Scientist: The target is a bacterial PadR N-terminal domain-containing transcription regulator, with the sequence MGKKVEPLTESYFYILLCLANGPNHGYGIMQRTKELSAGEVKIGSGTMYGATGNMTKKGWIVESKGSTEDSDRRRMYELTEEGREILDTEIRRLRRLLADAEEVLEGK

The starting minibinder is DNPELNRLMDRQIAAIMARLRKEIPPKYDDEAAGLVYDYVTDAVDEGIALDEATADRNFKRTLRVIRARQ

Predicted starting complex, target first:
């Protein structure tokens, strides 16, 4: 009996996706999500705060801040190995869903 | 998902950005927005209320950074 993998929310999906090719800061993730989704998905500031906190607790991302000396330091996030596995699993789930829909709607 | 925190953070960010846009060239809007987001996030992490005093402090911090670019 394997552990059931729950679907990601759209916000969680886009956060992981925006980190797939390297570290990014929170505002950058929010802007990129809006760009990728053609404005259909907008991650609010509190949602971004809560999601990144939860993902850090789950071990899916890590946060780095620069030195404590300077207010210019940016909060950066990176995928962990586990976070990349979560993203890959979700992509496979979505690909299956699309294939199933196409089979039913387009006739087999 | 945190709709009340969304409202509080977005309201403070918007208020700070409205003040900043009167003081900085438009080409710095994205950099300023990123800094303001980070400072507001830091305040939430630290349990600091998102009140007018916090907004004023974050405005001044951001303005100082942007002015150093010029």
């Amino acid at each position: 009996m394997g552990k059931k993998v729950e679907p990601l929310t759209e916000s969680y999906f886009y956060i992981l996706l925006c980190l797939a090719n390297g570290p990014n800061h929170g505002y950058g993730i929010m802007q990129r999500t809006k760009e990728l989704s053609a404005g259909e998905v907008k991650i609010g500031s509190g949602t971004m705060y809560g999601a990144t906190g939860n993902m850090t607790k789950k071990g899916w991302i890590v946060e780095s801040k620069g030195s404590t000396e300077d207010s210019d330091r940016r909060r950066m996030y990176e995928l962990t190995e586990e976070g990349r596995e979560i993203l890959d699993t979700e992509i496979r789930r979505l690909r299956r869903l699309l294939a199933d829909a196409e089979e039913v709607l387009e006739g087999k | 998902d945190n709709p009340e925190l969304n409202r509080l953070m977005d309201r403070q960010i918007a208020a700070i950005m409205a003040r900043l846009r009167k003081e900085i060239p438009p080409k710095y809007d994205d950099e300023a927005a990123g800094l303001v987001y980070d400072y507001v996030t830091d305040a939430v992490d630290e349990g600091i209320a998102l009140d007018e005093a916090t907004a004023d402090r974050n405005f001044k911090r951001t303005l100082r950074v942007i002015r150093a670019r010029q």

All structures and binding outcomes here are computed rather than measured.

The first trial makes two mutations in binder helix 2, T41->A and D42->E. T41 rests against target Y49 and R75, and D42 forms a salt bridge with R75. Does the pair push predicted affinity up or down?

Colleague: Up, so this becomes the baseline, the design that further mutations are made on. A41 still touches Y49, while E42 only grazes R75. Binder Y37 gains a hydrogen bond to the Y49 backbone, and binder D38 gains one to the R75 backbone. The smaller alanine may let the helix settle closer, but neither mutation is tested alone.

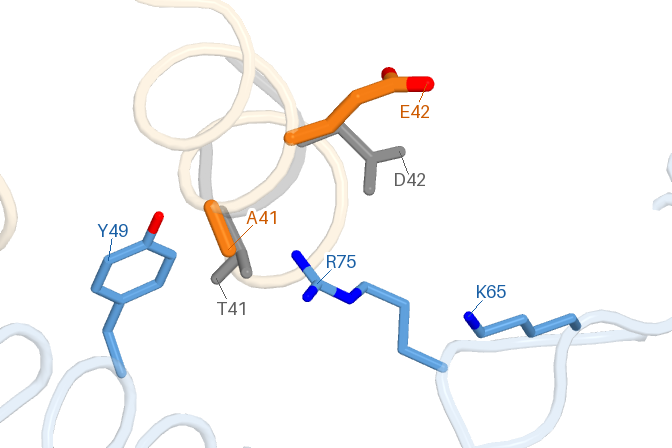
T41->A and D42->E near target Y49, K65 and R75, with old side chains gray, new ones orange and target residues blue. Dashes in these pictures mark polar contacts in a single prediction; some don't hold up in repeat predictions, and the text doesn't count them.

Scientist: Next come N2->T and A33->V. N2, in the binder's opening loop, brushes target T47, and A33, in helix 2, lies against target Y27. How does modelled binding change?

Colleague: It erodes. T2 packs against T47 and V33 still meets Y27, so the contacts don't explain the loss.

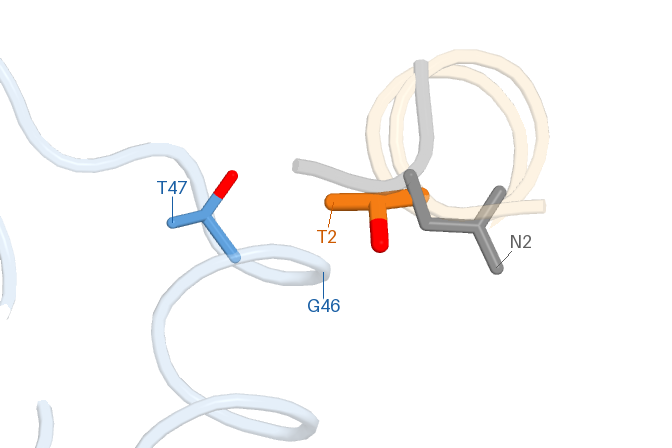
N2->T beside target G46 and T47.

Scientist: Now N6->A with A33->G. N6, in binder helix 1, sits against target G44 and G46 and hydrogen-bonds to T47 and the backbone of G46 and T47. A33 touches Y27. What is the predicted consequence?

Colleague: Decline. A6 retains only the G46 contact, G33 hardly reaches Y27, and binder D10 trades a hydrogen bond to target S45 for one to the G46 backbone. Alanine's side chain cannot hydrogen-bond and glycine tends to loosen helices, so either could be responsible.

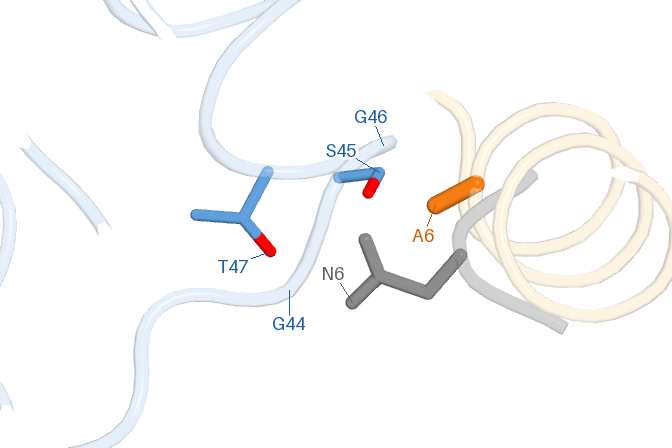
N6->A with target G44, S45, G46 and T47.

Scientist: Take N6->D alone, changing that same hydrogen-bonding residue. Which is predicted to bind more strongly, variant or baseline?

Colleague: The variant appears stronger and becomes the baseline. D6 keeps the asparagine's contacts, and binder N2 gains a backbone hydrogen bond to target T47, although binder V65 and R69 lose contacts with target S71 and D72. G46 and T47 lie near the start of a target helix, where backbone NH groups and a partial positive charge plausibly favor a carboxylate.

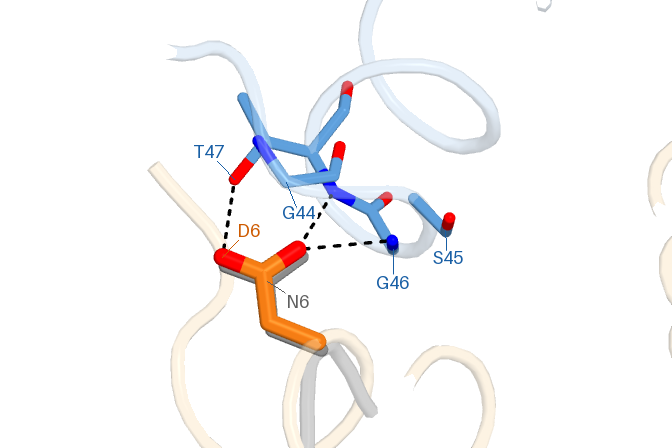
N6->D with target G44, S45, G46 and T47.

Scientist: If binder A33, against target Y27, is changed by A33->N, would you expect a stronger or weaker binder?

Colleague: Neither; it is predicted to be comparable, and the baseline stands. N33 also leans on Y27, so this spot seems to accept a modest polar side chain.

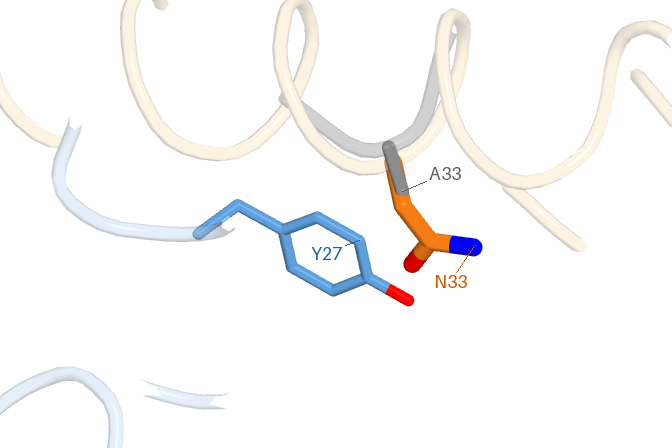
A33->N next to target Y27.

Scientist: R69->K changes a residue in binder helix 3 that now has no lasting target contact. Does computed affinity rise or fall?

Colleague: Neither, it seems. K69 makes no lasting contact either, and the charge is preserved. Binder L35 picks up a contact with target R74, to no evident benefit.

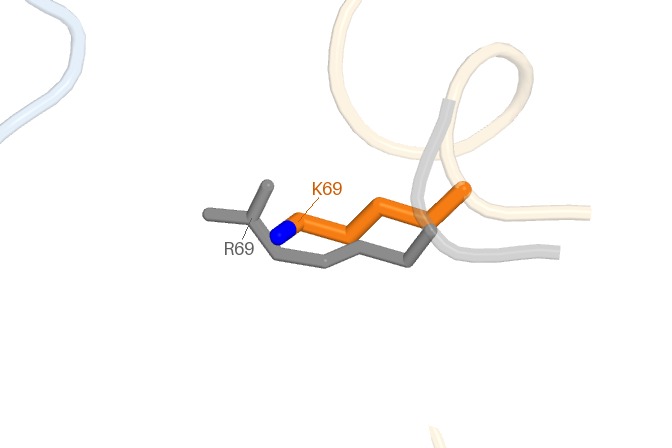
R69->K, with no target residue close enough to draw.

Scientist: Consider L5->A with E31->R. L5, in binder helix 1, packs against target G46 and Y49, while E31, in helix 2, skims target R74. What happens to predicted binding?

Colleague: It stays as it is. A5 keeps G46 but loses Y49, and binder M9 now reaches G46. R31 forms a salt bridge with target D72 but also sits near the positive R74. Gains and losses may cancel, or both positions may matter little.

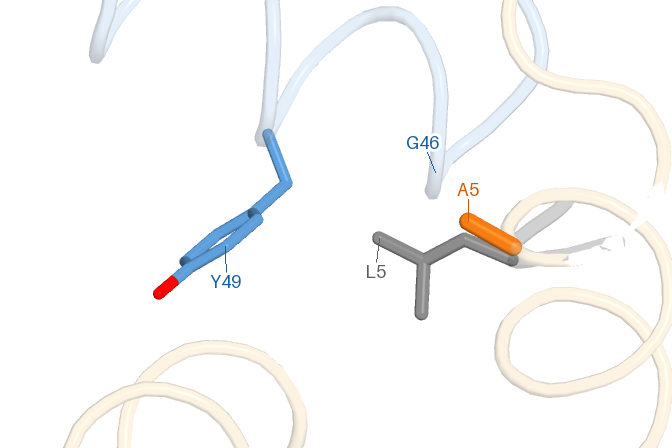
L5->A near target G46 and Y49.

Scientist: The next pair is M9->Y and V65->K. M9, in binder helix 1, lies on target S45 and Y49, and V65, in helix 3, touches target D72. Your prediction?

Colleague: Decline. Y9 adds a contact with G46, and binder K65 forms salt bridges with target D70 and D72. However, hydrogen bonds disappear between binder N2 and target T47, and between binder D10 and the S45 backbone. The bulky ring may displace helix 1, though the lysine could also contribute. Extra salt bridges evidently guarantee nothing.

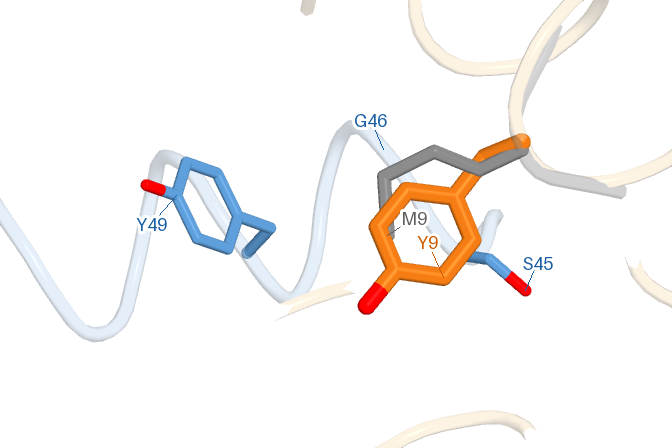
M9->Y with target S45, G46 and Y49.

Scientist: T54->V alters a residue in binder helix 3 with no steady hold on the target. How does it rank against the baseline in predicted binding?

Colleague: They look equivalent. Valine is similar in shape and also stays off the interface, which probably explains the indifference.

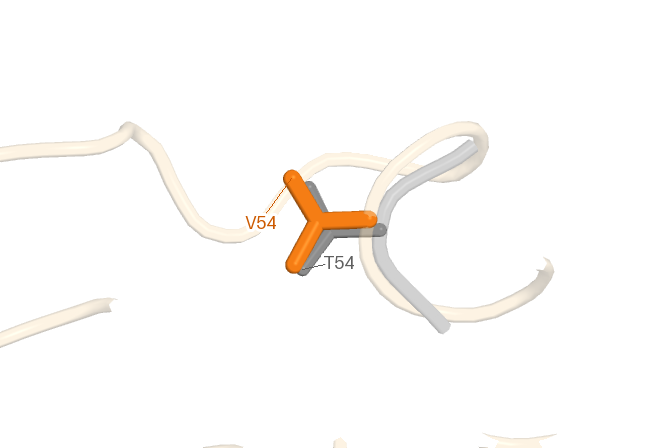
T54->V, with no target residue near enough to show.

Scientist: Binder Y37, in helix 2, packs against target G26, M30, S45 and M48 and hydrogen-bonds to the Y49 backbone. Would Y37->N give a stronger or weaker binder in the predictions?

Colleague: Much weaker. N37 makes only a hydrogen bond to S45, and binder D45 loses its backbone hydrogen bond with Y49. The tyrosine ring apparently fills a largely nonpolar hollow while its hydroxyl reaches a backbone partner. Asparagine is probably too short and polar to do that job.

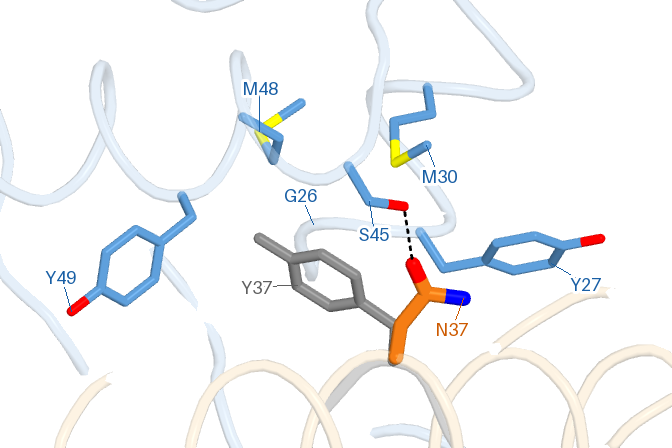
Y37->N among target G26, Y27, M30, S45, M48 and Y49.

Scientist: V44->L changes a residue in binder helix 2 that rests on target Y49. Is expected affinity up or down?

Colleague: Apparently neither. L44 rests on Y49 too, and binder M9 gains a contact with target G46. Valine seems to supply enough nonpolar surface already.

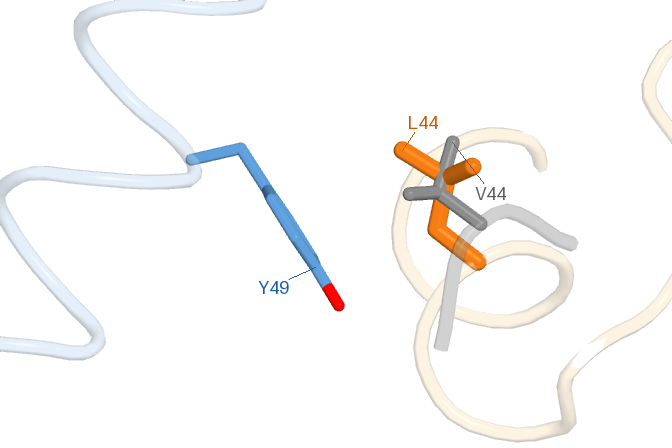
V44->L beside target Y49.

Scientist: V40, also in binder helix 2, has no consistent target contact. What does V40->A do to modelled binding?

Colleague: It leaves binding unchanged. A40 has no such contact either, so the trimming presumably takes nothing from the interface.

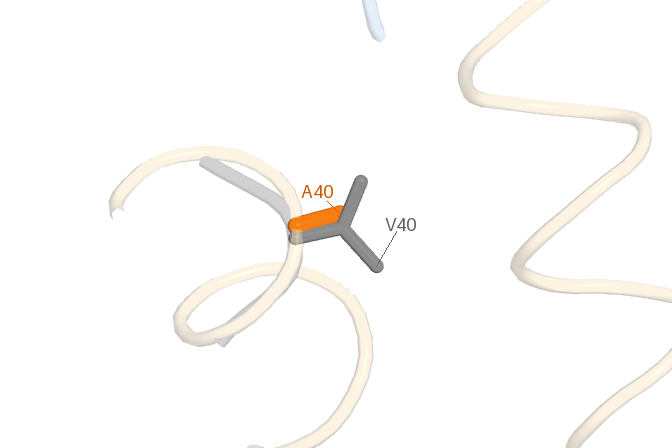
V40->A, with no target residue within drawing range.

Scientist: Now D10->L and D45->I. D10, in binder helix 1, hydrogen-bonds to target S45, including its backbone. D45, in helix 2, packs against and hydrogen-bonds with target Y49, and forms a salt bridge with R75. How would you sum up the prediction?

Colleague: A steep decline. L10 scarcely meets S45, and I45 touches Y49 and R75 without the polar bonds. Binder N2, L5 and D6 also lose contacts, despite some gains along helix 2. Nonpolar side chains probably leave these polar partners unsatisfied, but the loss can't be divided between the two mutations.

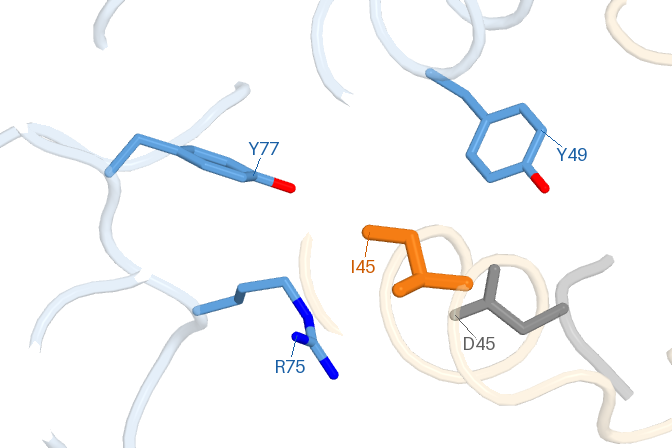
D45->I with target Y49, R75 and Y77.

Scientist: R64, in binder helix 3, makes no stable contact with the target. Which has the stronger predicted binding, R64->K or the baseline?

Colleague: Neither; they look alike. K64 keeps the charge and likewise has no stable partner, so little change is understandable.

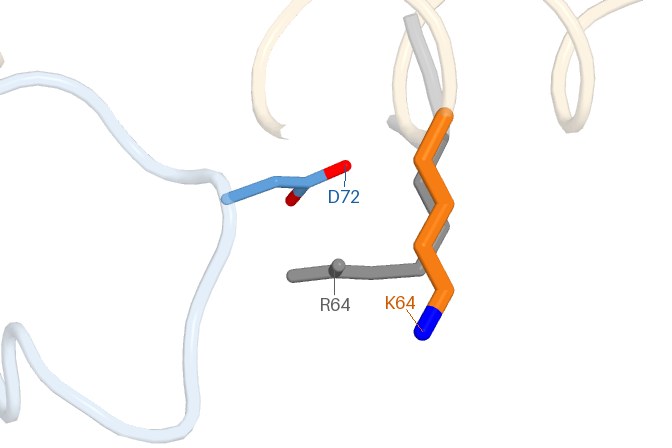
R64->K and target D72.

Scientist: Suppose M9->Q and Y37->K are made together. Binder M9 touches target S45 and Y49, and binder Y37 occupies the hollow by target G26, M30, S45 and M48. Stronger or weaker, as modelled?

Colleague: Far weaker. The variant has no reliable predicted placement on the target, so its contacts can't be read. Losing the tyrosine ring may be enough, given Y37->N, but the glutamine's share is unknown.

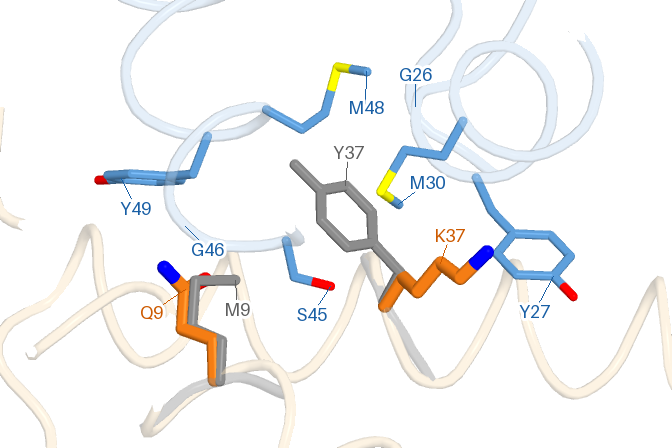
Y37->K and M9->Q, laid onto the earlier design's pose, with target G26, Y27, M30, S45, G46, M48 and Y49.

Scientist: D1->F changes the binder's first residue, which lightly touches target S11 and T47. Which way does predicted affinity move?

Colleague: Down. F1 only brushes T47, and binder D6 gains packing against that residue. These contacts explain little; perhaps a large nonpolar ring is poorly suited to this polar edge.

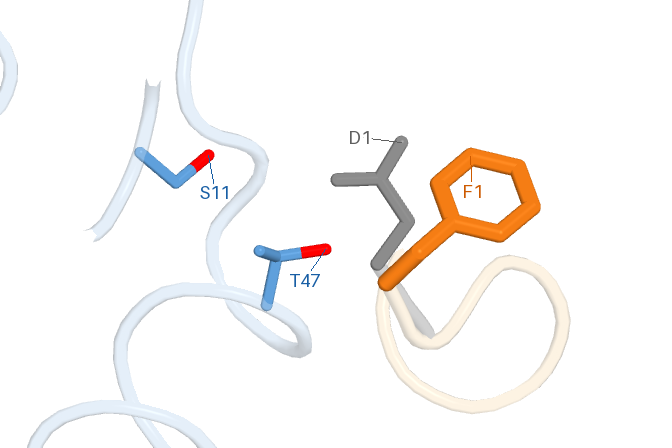
D1->F near target S11 and T47.

Scientist: Binder L5 lies against target G46 and Y49. Briefly, how does L5->M affect computed binding?

Colleague: It leaves it about the same. M5 keeps G46 and loses Y49, as alanine did, suggesting that this particular contact with Y49 is dispensable.

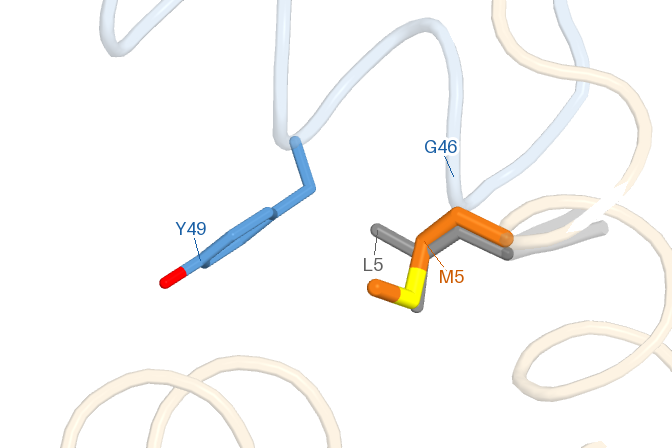
L5->M with target G46 and Y49.

Scientist: Then D1->Q with D45->L. Binder D1 grazes target S11 and T47, and binder D45 has its hydrogen bonds to Y49 and salt bridge with R75. A verdict on the predicted effect?

Colleague: Decline. Q1 just skims T47, and L45 keeps only the packing against Y49, while binder Y39 gains a hydrogen bond to the backbone of target S71. Losing the polar bonds at position 45 is a likely cause, but replacing D1 alone also hurt, so both may count.

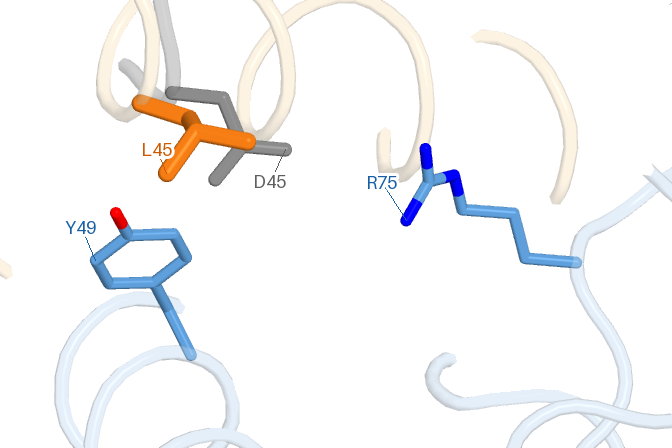
D45->L beside target Y49 and R75.

Scientist: I16->V in binder helix 1 is combined with R69->K in helix 3. Neither original residue holds a steady target contact. Does the prediction prefer variant or baseline?

Colleague: It puts them level. V16 stays off the interface and K69 only glances against target D72, so these conservative changes seem too peripheral to matter.

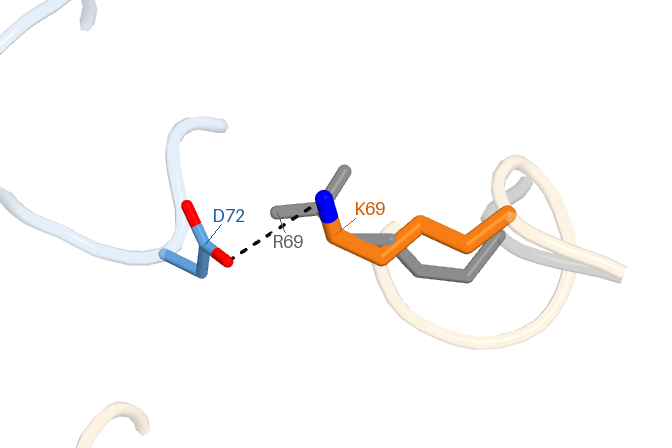
R69->K near target D72.

Scientist: Which design is best overall?

Colleague: The one carrying T41->A, D42->E and N6->D. It is predicted to bind far better than the start, with a confidently modelled interface. Its sequence is DNPELDRLMDRQIAAIMARLRKEIPPKYDDEAAGLVYDYVAEAVDEGIALDEATADRNFKRTLRVIRARQ

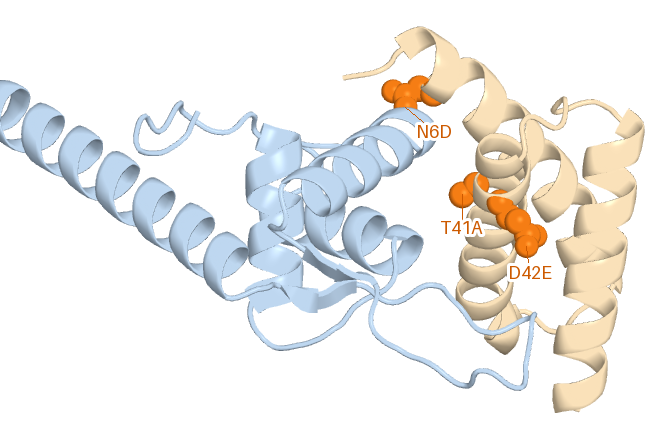
The final complex, with the target pale blue, the binder pale orange and side chains that differ from the start as orange spheres.

Scientist: So what does this target want from a binder?

Colleague: The predictions favor tyrosine at binder position 37, filling the hollow by target G26, M30, S45 and M48, and aspartate at binder position 6, hydrogen-bonding to target G46 and T47. Those have the clearest support from single mutations. They also favor keeping binder D10 for target S45 and binder D45 for target Y49 and R75, though that evidence comes from paired changes.

Around target Y49, the favored binder has modest nonpolar side chains: M9, A41 (introduced with E42) and valine or leucine at 44. Binder position 5 is tolerant, position 33 accepts alanine or asparagine, and mild changes away from the interface bring no predicted gain.

The predictions argue against asparagine or lysine in place of binder Y37, against nonpolar replacements for its hydrogen-bonding aspartates, and against phenylalanine at position 1. More tentatively, they disfavor a bulky ring at position 9.